The target is elongation factor 1-beta from a Candidatus Bathyarchaeota archaeon.

Target sequence: MILKYFYVYLLSVRLGGLRLAKVVVSLKIFPADINISLEELREKVKSALPSYASIYKFEEEPIAFGLVALIAHVVLPENKAGGVDEVEKSIQNLKDVSDIQTIMVRRV

Starting nanobody, numbered sequentially along the chain: QVQLQESGGGLVQAGGSLRLSCAASGSISRALFMTWYRQAPGKQREWVATMFRNGALYYASSVEGRFTLSRDNAKNTVYLQMNSLKPEDTAVYYCNLFLKGRQYWGQGTQVTVSS

This is the structural model for those sequences.
Amino acid sequence: MILKYFYVYLLSVRLGGLRLAKVVVSLKIFPADINISLEELREKVKSALPSYASIYKFEEEPIAFGLVALIAHVVLPENKAGGVDEVEKSIQNLKDVSDIQTIMVRRV
Amino acid sequence: QVQLQESGGGLVQAGGSLRLSCAASGSISRALFMTWYRQAPGKQREWVATMFRNGALYYASSVEGRFTLSRDNAKNTVYLQMNSLKPEDTAVYYCNLFLKGRQYWGQGTQVTVSS
């Protein structure tokens, strides 16, 4: 009786424990100037990400003079060593990006 | 951390010229924008002119054609050339720099235009 419940518990833990731990990194992305299309910048950011990373959500934050910062919420596996750094570098290297600021890194 | 120091203010007669300088304690080459504001006594601070990193220049309508922004990245300095000055240009002029997600402000320089 106890062994049966323990076996069912172990099987449930193995099946329920197959989730992949993920990290969300939230980046504020400053365009290089006011004439950059935010829609084009969103697409360039998506395309620049490593294959293991994806966009969860974009947000916009007004800065000044009609210039708008793009906030990218990027999801990647927690077990990817150096993954946050690679994501940040890939976005920073974009021609239309002047700078980035990491807002938050959190586990989900 | 960047410190900004404005200079070049003073007393000038209407129709005269002044050149304001904003010297930064570090590199300005990566600044997203550099801006001049001014504040006259009893008034709200008003935008004067902005230069973007790509060299694009924007001026308030009240100063367009009379004021010219420029920069010297080697000297980490932004300039505001003010020509055809009017008594209405009397104010404290402030330099602002947006660098690496932060705004930096100078302490201001007084410009007084006598009639």

All structures and outcomes here are computed, and none has been measured in an experiment.

The first mutant is Y58M, in the nanobody's CDR2. The starting design has no reliable position on the target, so Tyr58 has no assignable partner. Per the model, binding moves upward, and this mutant becomes the incumbent, the best design so far. The nanobody now settles into place, yet Met58 makes no lasting contact with the target, which leaves the gain unexplained.

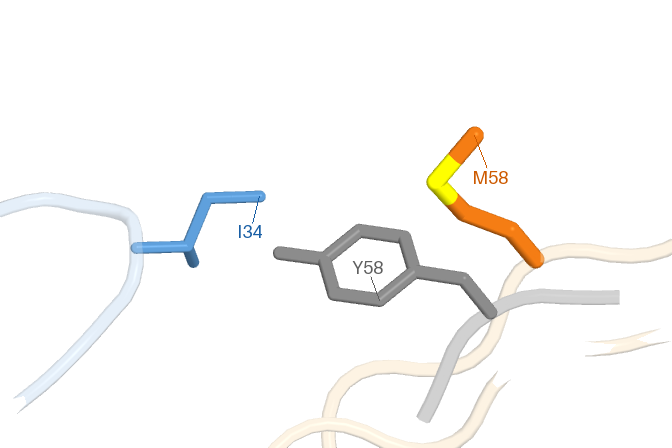
Y58M near target Ile34, with the old side chain in gray, the new one in orange and the target in blue. Dashes in these pictures mark polar contacts in a single prediction; the description keeps to bonds found in a majority of the models.

T50S+F52L trims two CDR2 side chains. Thr50 rests against the target's Phe65, and Phe52 against its Ile34, Phe65 and Leu67. According to the structural model, the pair sharply decreases binding. No dependable arrangement remains. Both replacements take carbon away from a greasy patch, a likely cause, though their shares can't be separated.

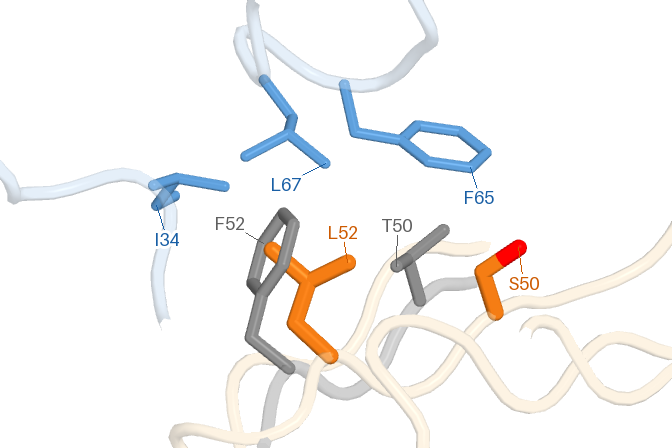
T50S+F52L beside target Ile34, Phe65 and Leu67.

N54Q lengthens a CDR2 side chain by one carbon. Asn54 lies against target Asp33 and forms a backbone hydrogen bond with it. With glutamine there, the hold on the target is expected to loosen. Gln54 still touches Asp33, but the bond disappears, as does the contact between binder Phe33 and target Ala64. The shorter amide may suit the loop's geometry better.

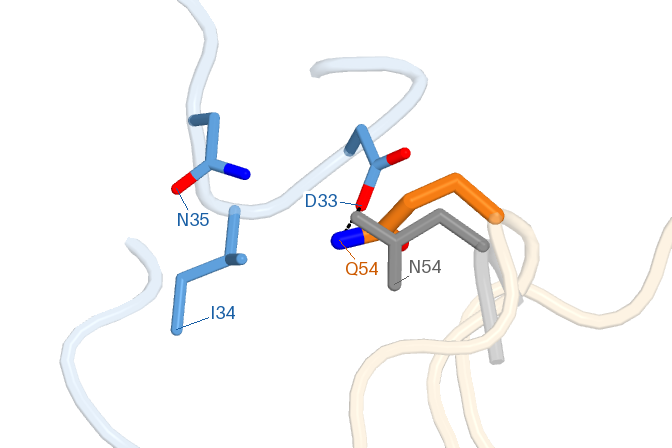
N54Q with target Asp33, Ile34 and Asn35.

F52I swaps the ring touching target Ile34, Phe65 and Leu67 for a branched side chain. Its affinity is estimated to be lower than the incumbent's. Ile52 reaches only Ile34. Elsewhere, binder Met58 picks up Phe65 while binder Phe33 loses Ile63. Being hydrophobic seems insufficient here, probably because isoleucine lacks the ring's reach.

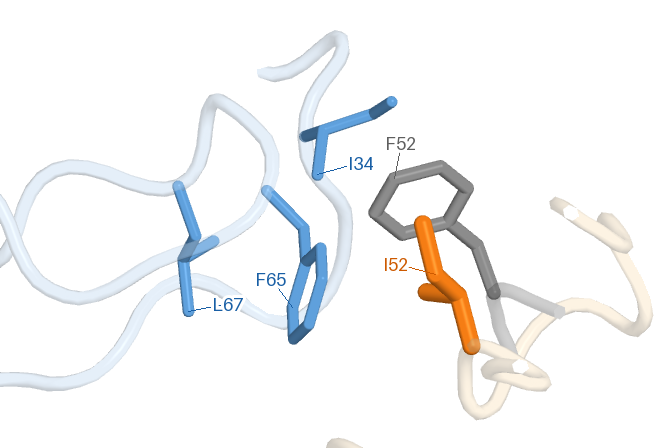
F52I against target Ile34, Phe65 and Leu67.

R102K exchanges one positive charge for another in CDR3, where Arg102 only grazes target Gln101. Modelled binding moves neither up nor down, and the incumbent stays. Lys102 has no persistent partner, suggesting that the arginine's glancing contact is worth little.

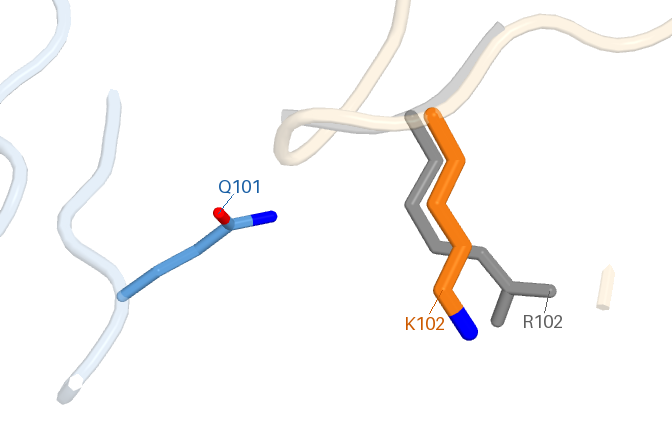
R102K near target Gln101.

F33N puts a small polar group in CDR1, where Phe33 lies across the target's Ile63, Ala64, Phe65 and Leu67. The model predicts a large drop in binding and can no longer place the nanobody with confidence. An amide probably covers this nonpolar surface poorly, and would give up water with little in return.

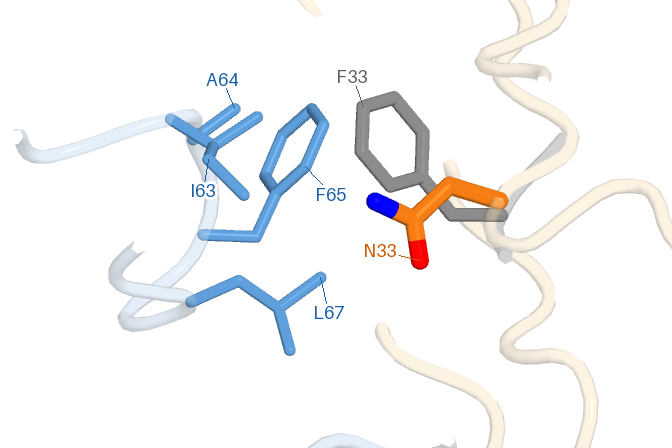
F33N, laid onto the earlier design's pose, with target Ile63, Ala64, Phe65 and Leu67.

L32R+R53K alters both CDR1 and CDR2. Leu32 leans on target Leu67, while Arg53 brushes target Ala32, Asp33 and Ser98. With both replacements, the grip is expected to loosen greatly. The complex has no well-defined structure. A charge forced against Leu67 is a plausible culprit, but neither replacement is tried alone.

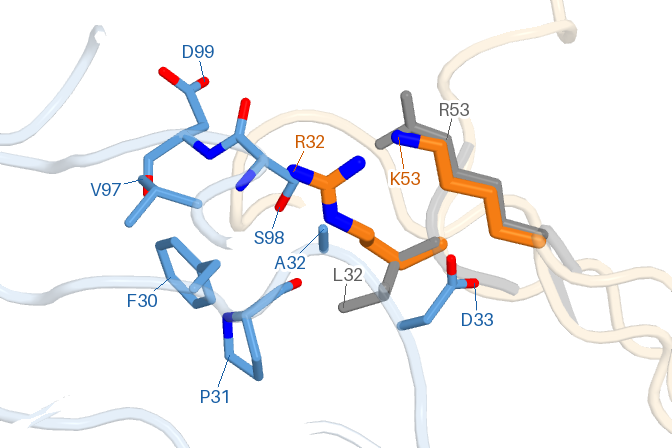
L32R+R53K, laid onto the earlier design's pose, with target Phe30 through Asp33 and Val97 through Asp99.

F52D brings a negative charge to the position touching target Ile34, Phe65 and Leu67. Estimated affinity is far below the incumbent's, and no trustworthy binding arrangement emerges. Aspartate gives up the ring's reach, as isoleucine does, and presumably adds the cost of burying a charge among nonpolar groups.

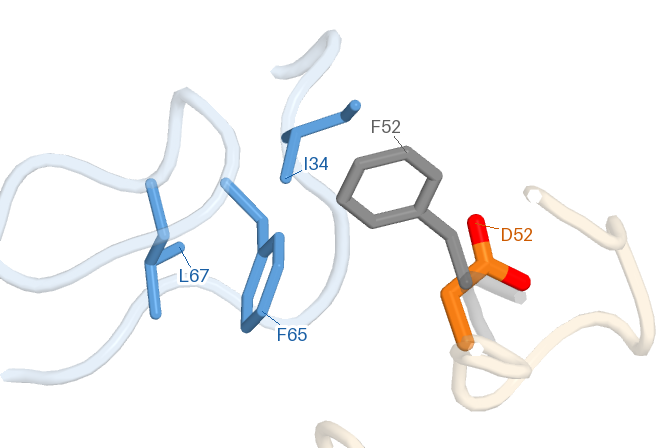
F52D facing target Ile34, Phe65 and Leu67.

F33L+T50L installs two leucines. Binder Phe33 spans target Ile63, Ala64, Phe65 and Leu67, and Thr50 meets Phe65. Per the model, binding rises, and the double mutant becomes the incumbent. Both leucines sit against Phe65, although position 33 gives up its other partners and binder Phe52 loses Leu67. A snugger, greasier fit around Phe65 may outweigh those losses, but the credit belongs to the pair.

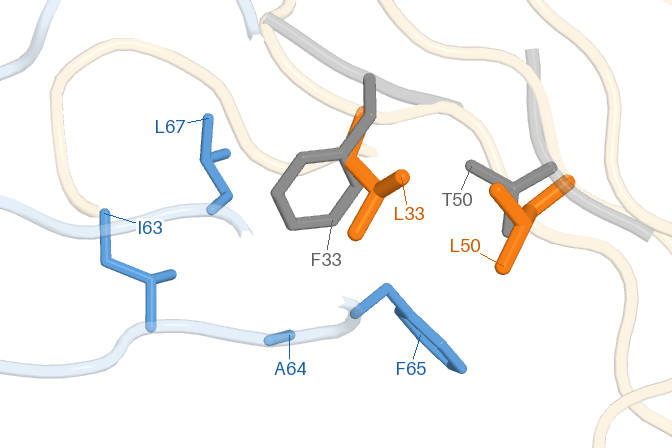
F33L+T50L with target Ile63, Ala64, Phe65 and Leu67.

S29A removes a hydroxyl from CDR1, at a serine with no regular target partner. According to the structural model, binding is essentially unaffected, so Ser29 stays. Alanine makes no steady contact either, as fits a position outside the interface.

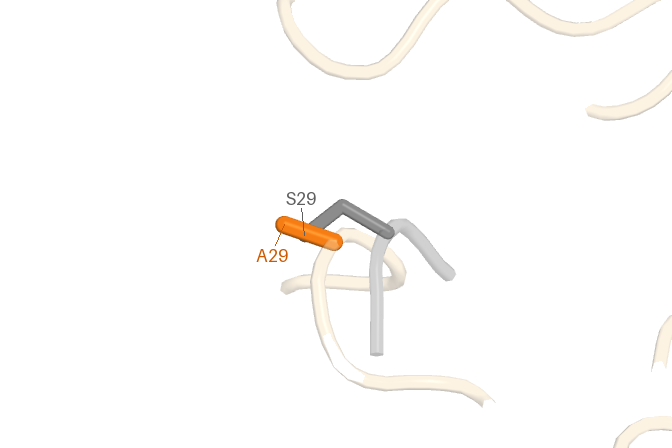
S29A, with no target residue close enough to draw.

Q103F places an aromatic ring in CDR3, where Gln103 has no lasting contact with the target. The hold is predicted to tighten, making this the new incumbent. Phe103 lies against target Ile63, probably extending the buried hydrophobic surface. Hydrogen bonds shift too: the backbone bond to target Gln101 passes from binder Gly101 to Lys100, and binder Arg53 loses its bond to the backbone of target Ala32.

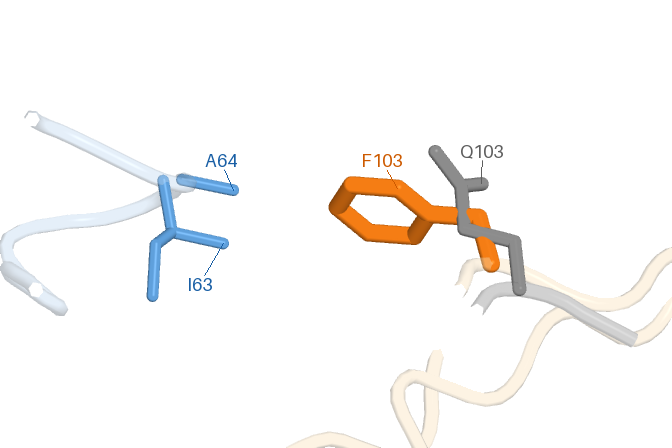
Q103F beside target Ile63 and Ala64.

L50V+R53H shortens two CDR2 residues. Leu50 touches target Phe65, and Arg53 donates a hydrogen bond to target Ser98. Affinity is estimated to fall below the incumbent's. Val50 keeps Phe65 and binder Leu33 gains Leu67, but His53 bonds to the backbone of target Ala32 instead of Ser98, and the salt bridge from binder Arg30 to target Asp99 is gone. Weaker polar anchoring or thinner coverage of Phe65 could each be responsible.

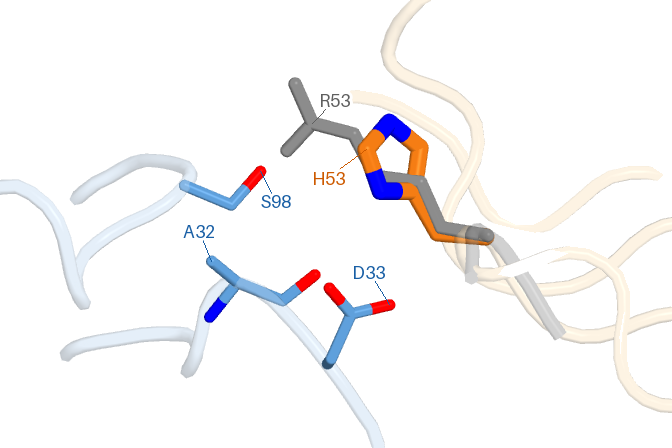
R53H with target Ala32, Asp33 and Ser98.

F98I replaces a CDR3 ring that nestles against the target's Phe30, Ile63 and Leu67. Modelled binding moves downward. Ile98 only skims Ile63 and Ala64, and the binder's Arg30 and Arg53 lose their links to Asp99 and Ser98. The backbone bond to target Gln101 slips from Lys100 back to Gly101. The ring seems both to fill this spot and to seat the nanobody for its polar contacts.

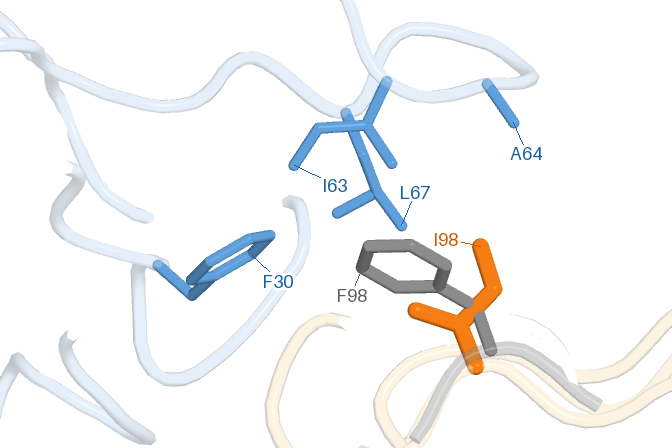
F98I among target Phe30, Ile63, Ala64 and Leu67.

S29A+R102T combines replacements in CDR1 and CDR3, at residues that have no steady partner in the incumbent. The model finds binding about unchanged, and neither is kept. Ala29 and Thr102 also stay unengaged, so even the loss of a positive charge appears to matter little here.

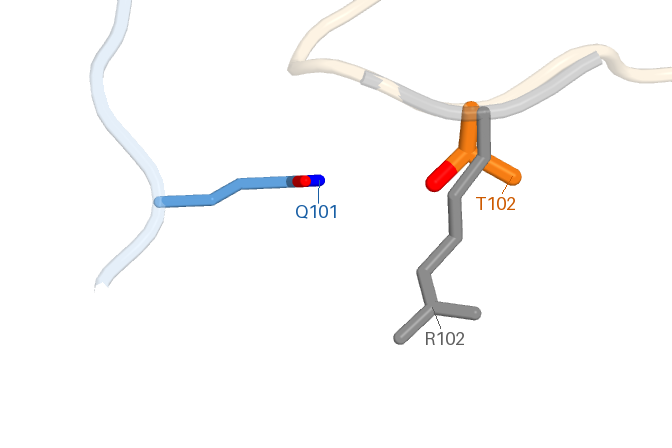
R102T near target Gln101.

S29A returns on its own, now alongside Phe103, with Ser29 still clear of the target. The hold is expected to stay much the same, and the incumbent remains. Ala29 finds no partner. Binder Arg53 regains its bond to the backbone of target Ala32, evidently without appreciable benefit.

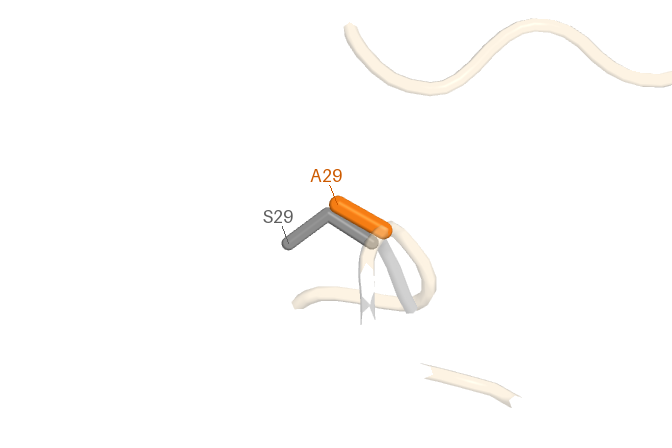
S29A, with no target residue within drawing range.

R102T by itself removes the long, charged side chain of the unengaged Arg102. Estimated affinity is close to the incumbent's, and the replacement is not adopted. Thr102 forms no stable contact. Like lysine earlier, threonine is probably tolerated because this side chain does little at the interface.

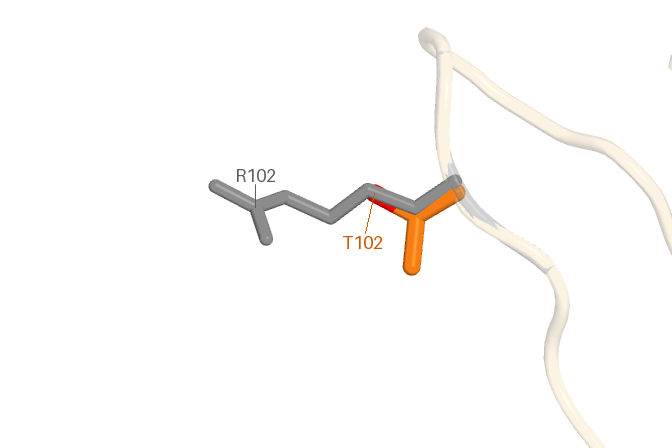
R102T, with no target residue near enough to show.

L33W+K100P changes CDR1 and CDR3 together. Leu33 sits against target Phe65, and the backbone of Lys100 hydrogen-bonds to target Gln101. Predicted binding falls steeply, and the nanobody loses any definite placement. Tryptophan may crowd Phe65, while proline stiffens the loop and has no backbone NH to donate. Either could do the damage.

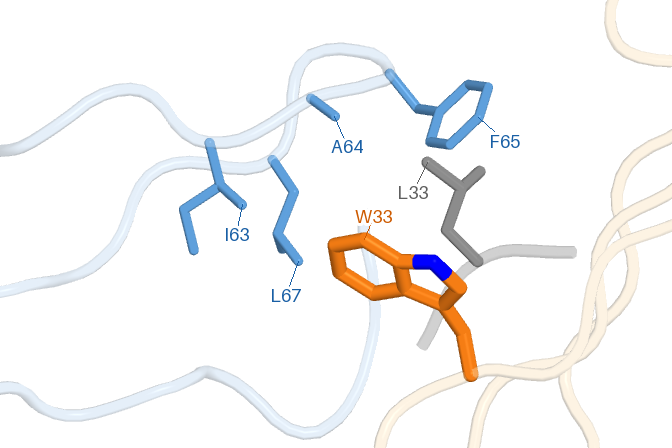
L33W with target Ile63, Ala64, Phe65 and Leu67.

The best design overall carries F33L+T50L+Y58M+Q103F. It is predicted to bind far better than the starting nanobody, though its modelled interface is only moderately certain.

Final sequence: QVQLQESGGGLVQAGGSLRLSCAASGSISRALLMTWYRQAPGKQREWVALMFRNGALMYASSVEGRFTLSRDNAKNTVYLQMNSLKPEDTAVYYCNLFLKGRFYWGQGTQVTVSS

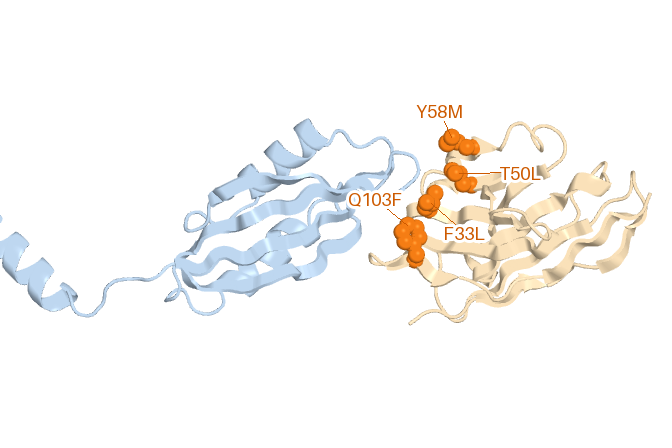
The final complex, with the target in pale blue, the binder in pale orange and the side chains that differ from the start as orange spheres.

The predictions favor a binder that covers the target's hydrophobic patch: Phe30, Ile63 and Leu67 on its strands, and Ile34 and Phe65 in its loops. The nanobody surrounds Phe65 with Leu33, Thr35, framework Trp47, Leu50 and Phe52, while its Leu32 covers target Phe30, Ala32, Leu67 and Ser98. Phenylalanine beats isoleucine at binder positions 52 and 98, and a further ring at 103 helps, apparently by reaching Ile63. Leucines at 33 and 50 are favored as a pair, and methionine at 58 is preferred to tyrosine for reasons the contacts don't reveal.

Around that patch, the favored design keeps polar links from binder Arg30 to target Asp99 and the Ser98 backbone, from Arg53 to Ser98, and through backbone bonds from Asn54 to Asp33 and from Lys100 to Gln101. Binder positions 29 and 102 tolerate the replacements tried but gain nothing. The predictions argue against small polar or charged residues at 33 and 52, shrinking the rings at 52 and 98, and lengthening Asn54. Arginine at 32, tryptophan at 33 and proline at 100 also look risky, though each appears only alongside a second replacement.